A loop tryptophan was the most distinctive residue of this site on L-rhamnose mutarotase, which also took in an alanine-rich helix and several strand methionines. The binder was a nanobody, numbered here sequentially rather than by an antibody scheme. All structures and binding changes came from computer prediction, with nothing measured at the bench.

Target: MRSVLALDLKDDAELIAQYEAHHRRIWPEIARHLRQHGVTAMEIYRLGTRMMMIMETDDAVFDAAAMAAATADDPKVREWEELMWRFQAPTPWTPTGQKWIPMTRIFDLAGQAGEEDQED

Starting nanobody: EVQLVESGGRLVRTGGSLRLSCAASGFTPSINALGWFRQAPGKEREVVAAISIESGSTWHADFVKGRFTISRDNAKNTVYLQMNSLKPEDTAVYYCAAMDIFGGEGGSYYWGQGTQVTVSS

Structure prediction before any mutation:
Amino acid sequence: MRSVLALDLKDDAELIAQYEAHHRRIWPEIARHLRQHGVTAMEIYRLGTRMMMIMETDDAVFDAAAMAAATADDPKVREWEELMWRFQAPTPWTPTGQKWIPMTRIFDLAGQAGEEDQED
Amino acid sequence: EVQLVESGGRLVRTGGSLRLSCAASGFTPSINALGWFRQAPGKEREVVAAISIESGSTWHADFVKGRFTISRDNAKNTVYLQMNSLKPEDTAVYYCAAMDIFGGEGGSYYWGQGTQVTVSS
């Protein structure tokens, strides 16, 4: 399954630079946590203070309850999340206390009729 | 906004049973799991049980397996913790939690206010 999520950064050039530096070489414990719970791809993009994450999960491996428990039980994952709060900010549409929120897909070319559907 | 309201905590005797309830509302699509945590005096908060919103699969910590069962009302986002064979070491404040497992890349939690469970000898 593919997911696209949005999040902002605090509008501070030094904090933005530090956030990006942390993501050039993510903590190995975080990468392992994501992979072992079925995250098969994750990319994060930035434009100004707005970010977008594109993420893919393997439906055969992914289990939200097991991943939630592992997150709660791993001090390194919690430490990373505390560190990330230093840099991140909600978007104007992010509910209070939440971070990455799913975006709505409004267009998919693969779902569109072909050119020949219009001829007859 | 995510809102979590726990109820059902009280004083019970060792060996007794208790059911905690959590009314949950205001979910965004990013909330993937619900769960119960507990915090005893002087200890860190620890996960007790979790349930997947989409699949209904459950997870229980080893220290409560066979005694506690998490469940969810199919019609509402209400989660329960059935607690049997209670021991004094189960004394803690129990927190309902909603989890966005992708919030901040390692997961984020939204907590209720907590409900006190006290198990007397």

In the starting model, the nanobody's Ala33, Phe37, Val47, Ala50 and Trp59 lay along the target helix from Ala64 to Ala72. From CDR3, Ile101 and Phe102 reached target Phe62 and its hydrophobic neighbours, while CDR1 met the loop carrying that tryptophan, target Trp100. This design was the initial reference, and a candidate's mutations were carried forward only if it improved on the current reference.

G103R, in CDR3, left the predicted stability of the complex about the same. The glycine had only grazed target Glu81, Lys99 and Trp100, whereas the arginine lay against target Val39, Met55, Phe62 and Met67. Neighbouring contacts were both gained and lost, including the loss of binder Glu105's hydrogen bond to target Trp80, so the changes may have cancelled.

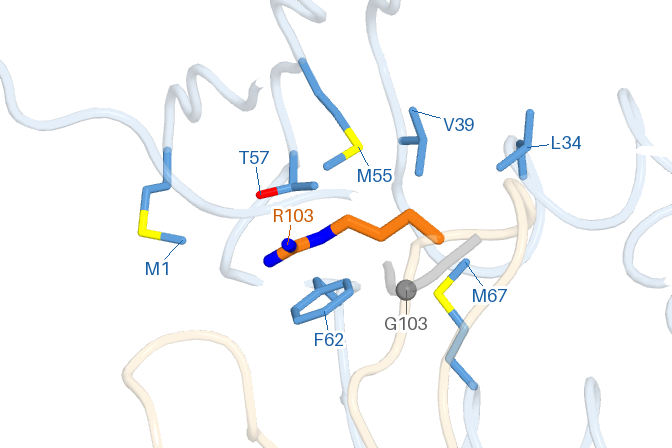
G103R near target Val39, Met55, Phe62 and Met67, with the old binder laid onto the new pose, the old side chain gray, the new one orange and target residues blue. Each close-up shows one of several predicted models, with close polar atoms joined by dashes; the text counts only contacts that most of the models share.

With S30L in CDR1, no appreciable change in stability was predicted. Serine had touched target Pro102, and leucine extended that contact to target Gln98 and Ile101. Covering more of this loop apparently added little.

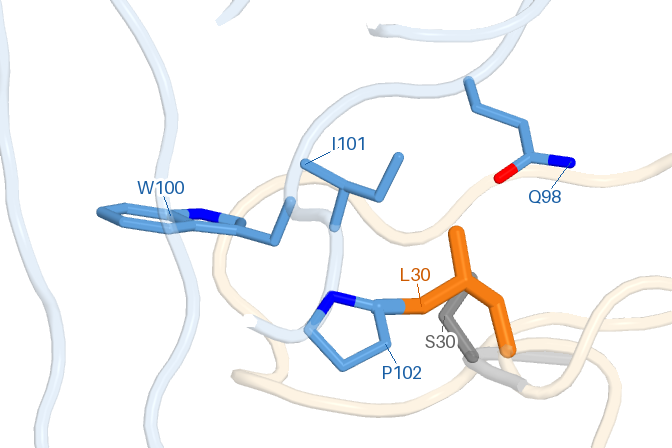
S30L beside target Gln98, Ile101 and Pro102.

The CDR3 mutation M99Y was predicted neither to stabilize nor to destabilize the complex. Tyrosine kept methionine's contacts with target Ala68 and Thr71, reached Met67, and hydrogen-bonded to Thr71. The helix evidently had room for a ring here, though the contacts did not explain why the additions brought no benefit.

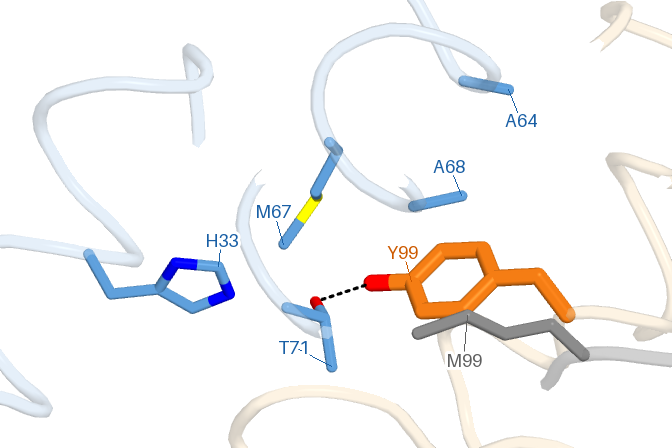
M99Y with target Met67, Ala68 and Thr71.

S108L, also in CDR3, came out level with the reference in predicted stability. The serine had no consistent partner, while leucine rested against target Gln98 and Lys99. Both are flexible and polar at the tip, and probably offered leucine little real burial.

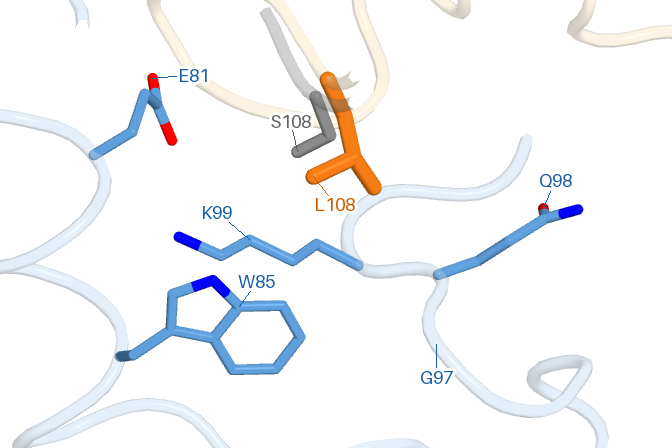
S108L near target Gly97, Gln98 and Lys99.

Modelled stability hardly moved with T28I. Both the old and new CDR1 side chains leaned on target Gln98, as might be expected of two beta-branched residues. Backbone hydrogen bonds from binder Glu105 and Gly106 to target Glu81 disappeared without evident cost.

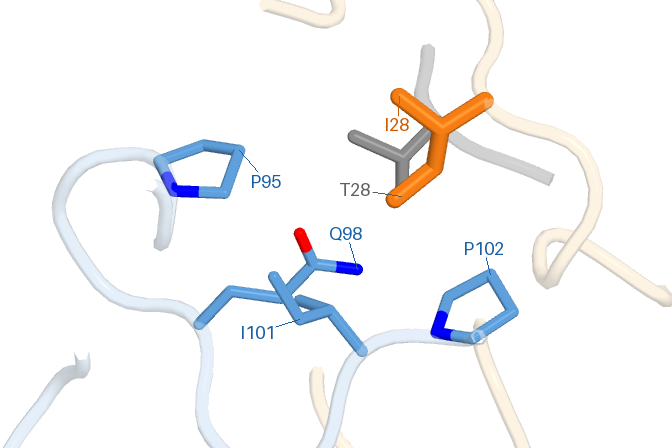
T28I among target Pro95, Gln98 and Pro102.

The N32D candidate was also predicted to be about as stable as the reference. Asparagine and aspartate alike only brushed target Ala64, so this CDR1 position was probably too loosely engaged for the added charge to matter.

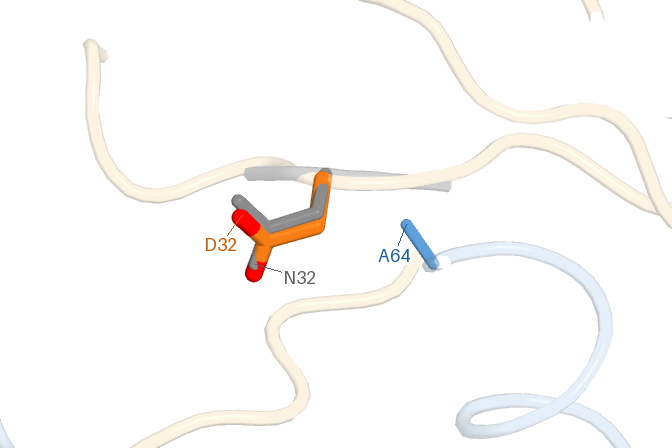
N32D next to target Ala64.

G104T/S108K was predicted to destabilize the complex. Binder Gly104 had been in marginal contact with target Glu81, Lys99 and Trp100, and binder Ser108 had no steady partner. The candidate could not be placed reliably, leaving no new contacts to interpret. Losing glycine may have restricted the CDR3 backbone, but neither mutation was tested alone.

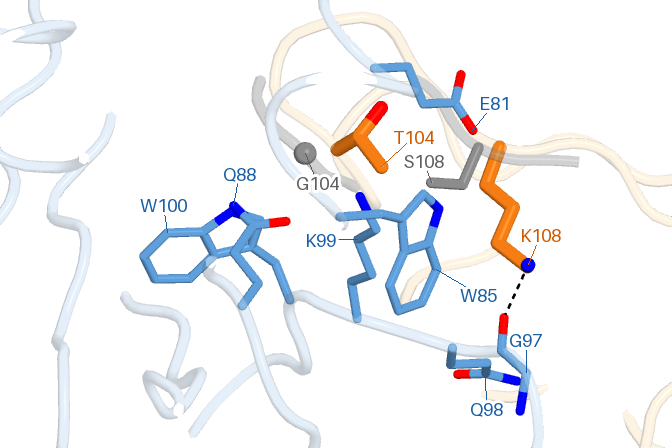
G104T/S108K with target Glu81, Gln98, Lys99 and Trp100.

In CDR2, S52G made little difference to predicted stability. Serine had skimmed target Asp63, Ala64 and Ala65 at the start of the helix, and glycine still skimmed the two alanines. The hydroxyl therefore seemed dispensable.

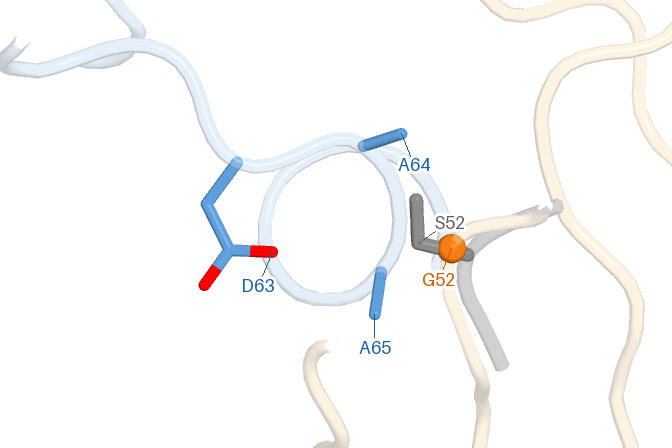
S52G facing target Asp63, Ala64 and Ala65.

I101V was predicted to stabilize the complex, and this candidate became the reference. Valine touched the same target residues as isoleucine: Phe62, Ala64, Met67 and Ala68. Elsewhere, binder Tyr110 gained a hydrogen bond to the backbone of target Gln98, and binder Glu105 stopped packing against target His23. Being one carbon smaller, valine may have let CDR3 settle more comfortably while still covering the hydrophobic patch.

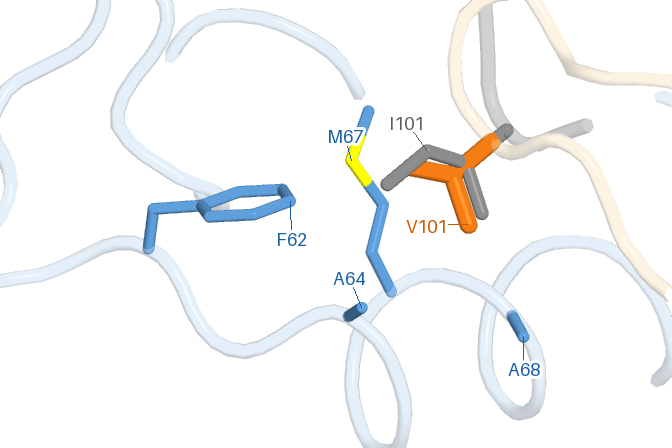
I101V against target Phe62, Ala64, Met67 and Ala68.

At the same position, V101L destabilized the modelled complex, so valine stayed. Leucine met the same target residues, but binder Tyr110 lost its new hydrogen bond and binder Asn32 lost contact with target Ala64. With both isoleucine and leucine behind valine, the likeliest reading was that extra bulk here disturbed the fit elsewhere.

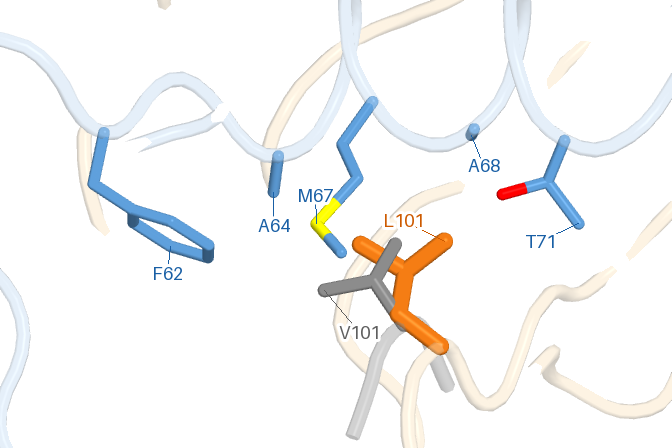
V101L with target Phe62, Ala64, Met67, Ala68 and Thr71.

A large destabilization was predicted for S52I. Where serine had sat lightly by target Asp63, Ala64 and Ala65, isoleucine yielded no trustworthy binding geometry. Since glycine had been tolerated, the gap was plausibly too narrow for a bulky, branched side chain.

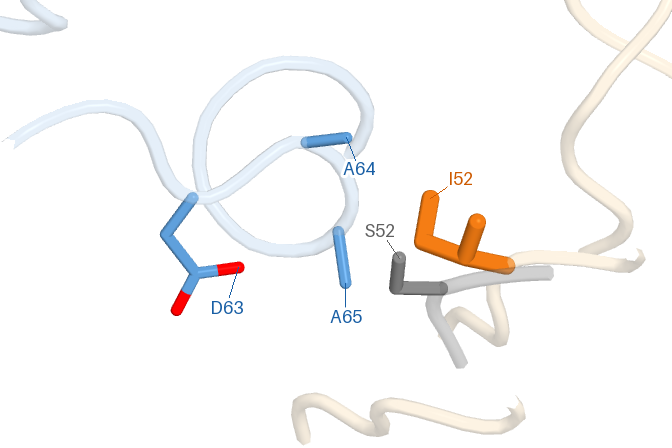
S52I near target Asp63, Ala64 and Ala65.

Together, S30G/D100S stabilized the complex in the prediction, and both joined Val101 in the reference. Binder Ser30 had by then been hydrogen-bonding to target Gln98 and touching Pro102, whereas glycine scarcely reached either. Binder Asp100 had only grazed target Trp100, but serine packed against target Gln98 and hydrogen-bonded to it, so that bond effectively passed from CDR1 to CDR3. Binder Phe102 also traded target Phe62 and Met67 for Leu5. The gain may have come from reseating CDR3, but could not be assigned to either mutation.

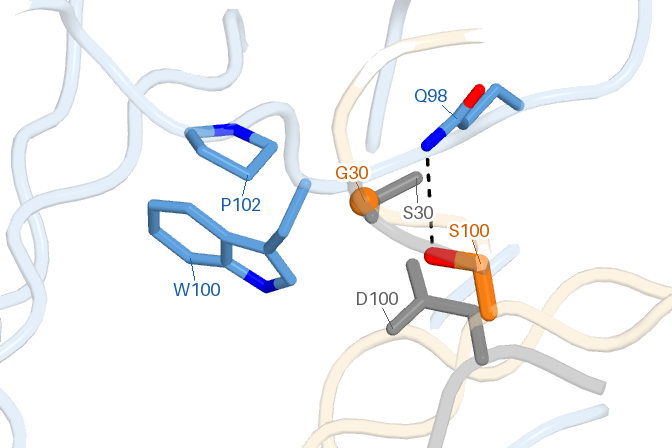
S30G/D100S around target Gln98, Trp100 and Pro102.

A33I/Y109T was predicted to destabilize the complex severely. Isoleucine spread from alanine's contact with target Ala64 onto Ala65 and Ala68, while threonine lost tyrosine's hold on target Ala72 and found no steady replacement. Crowding against the helix, loss of the aromatic ring, or both could have been responsible.

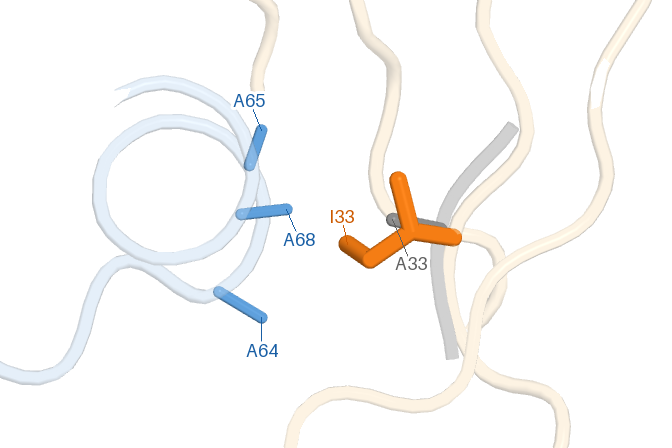
A33I alongside target Ala64, Ala65 and Ala68.

E105M, in CDR3, had essentially no effect on predicted stability. In the reference, glutamate hydrogen-bonded to target His23 and Trp80, lay against Met53 and Trp100, and made backbone hydrogen bonds with Gln88 and Trp100. Methionine kept the backbone bond to Trp100 and nestled among target Leu34, Met42, Met53 and Trp80. Hydrophobic packing seemed to compensate for the lost polar bonds without surpassing them.

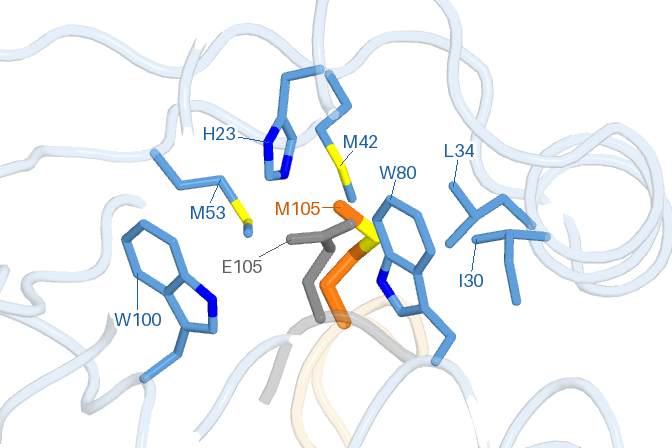
E105M amid target His23, Leu34, Met42, Met53 and Trp80.

For M99D/S108E, the prediction was a strongly destabilized complex. Binder Met99 had rested on target Ala68, and binder Ser108 now touched target Gln98 and hydrogen-bonded to the backbone of Gly97 and Lys99. No dependable pose emerged for the candidate. Burying a carboxylate against alanine would be costly, and glutamate cannot donate a hydrogen bond as serine can, so either mutation might have done the damage.

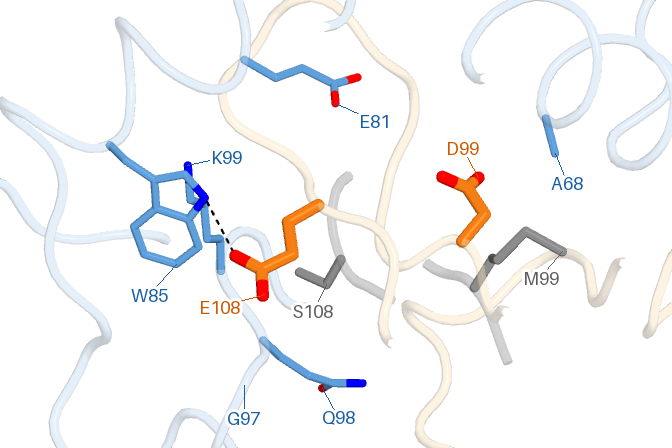
M99D/S108E with target Ala68, Gly97, Gln98 and Lys99.

The E105L candidate roughly matched the reference in computed stability. Leucine gave up glutamate's hydrogen bonds to target His23 and Trp80, packed against Met42, Met53 and Trp80, and made a backbone hydrogen bond with target Glu81. As with methionine, exchanging polar contacts for greasy ones looked like an even trade.

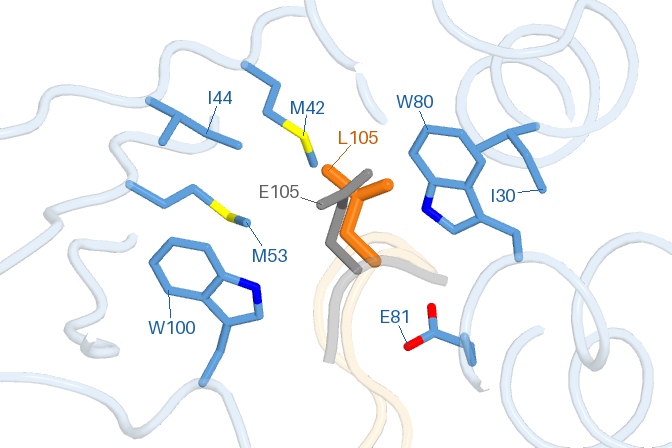
E105L among target Met42, Met53, Trp80 and Glu81.

S52E sharply destabilized the predicted complex. Unlike the lightly engaged serine, glutamate pressed on target Ala64 and hydrogen-bonded to its backbone, but it also brought a negative charge close to target Asp63. Repulsion probably contributed, although the result with uncharged isoleucine suggested that size mattered too.

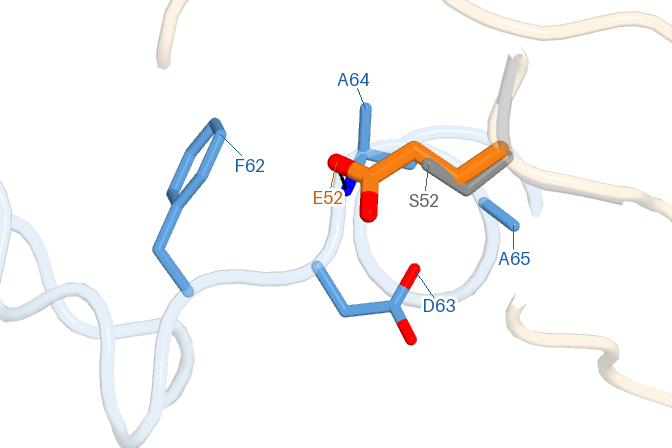
S52E beside target Phe62, Asp63, Ala64 and Ala65.

E105R was predicted to stabilize the complex greatly and was kept. Arginine left glutamate's partners, including target His23 and Trp80, to form a salt bridge with target Glu82 and lie against Trp85. An acid near an aromatic ring suits arginine's flat, positively charged tip, which may explain why it achieved what methionine and leucine had not. The pose shifted as well, so the benefit need not have been purely local. Binder Pro29 gained target Pro102, binder Val101 exchanged target Ala68 for Phe62 and Ala64, and binder Asn32 and Ala33 came away from Ala64.

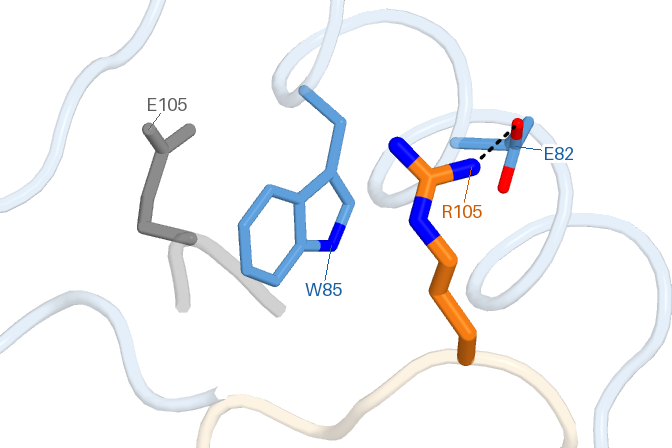
E105R with target Glu82 and Trp85, the old binder laid onto the new pose.

The best design overall was S30G/D100S/I101V/E105R, predicted to form a far more stable complex than the starting nanobody, with a confidently modelled interface.

Final nanobody: EVQLVESGGRLVRTGGSLRLSCAASGFTPGINALGWFRQAPGKEREVVAAISIESGSTWHADFVKGRFTISRDNAKNTVYLQMNSLKPEDTAVYYCAAMSVFGGRGGSYYWGQGTQVTVSS

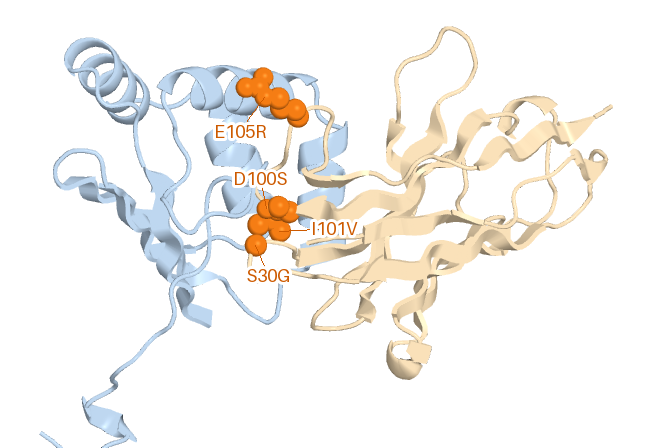
The whole final complex, with the target pale blue, the binder pale orange and the side chains that differ from the start as orange spheres.

The predictions favored a binder that covered the target's alanine-rich helix with hydrophobic side chains, here Phe37, Val47, Ala50, Trp59 and Met99, while binder Ser57 hydrogen-bonded to target Asp63. Binder Phe102 supplied an aromatic ring for target Leu5, Met53, Met55 and Trp100, and binder Thr28, Tyr109 and Tyr110 held the loop around target Gln98. Most of these roles rested on modelled contacts alone. The mutations pointed more directly to arginine at binder position 105, facing target Glu82 and Trp85, to a compact valine at 101, and to Gly30 and Ser100 as a pair.

On the binder, the predictions argued against leucine at 101 and against bulk or negative charge at 52, where serine or glycine served. They also disfavored G104T/S108K, A33I/Y109T and M99D/S108E, though only as pairs. Simply enlarging the side chain at 30, 99, 103 or 108 added contacts with this target without adding predicted stability.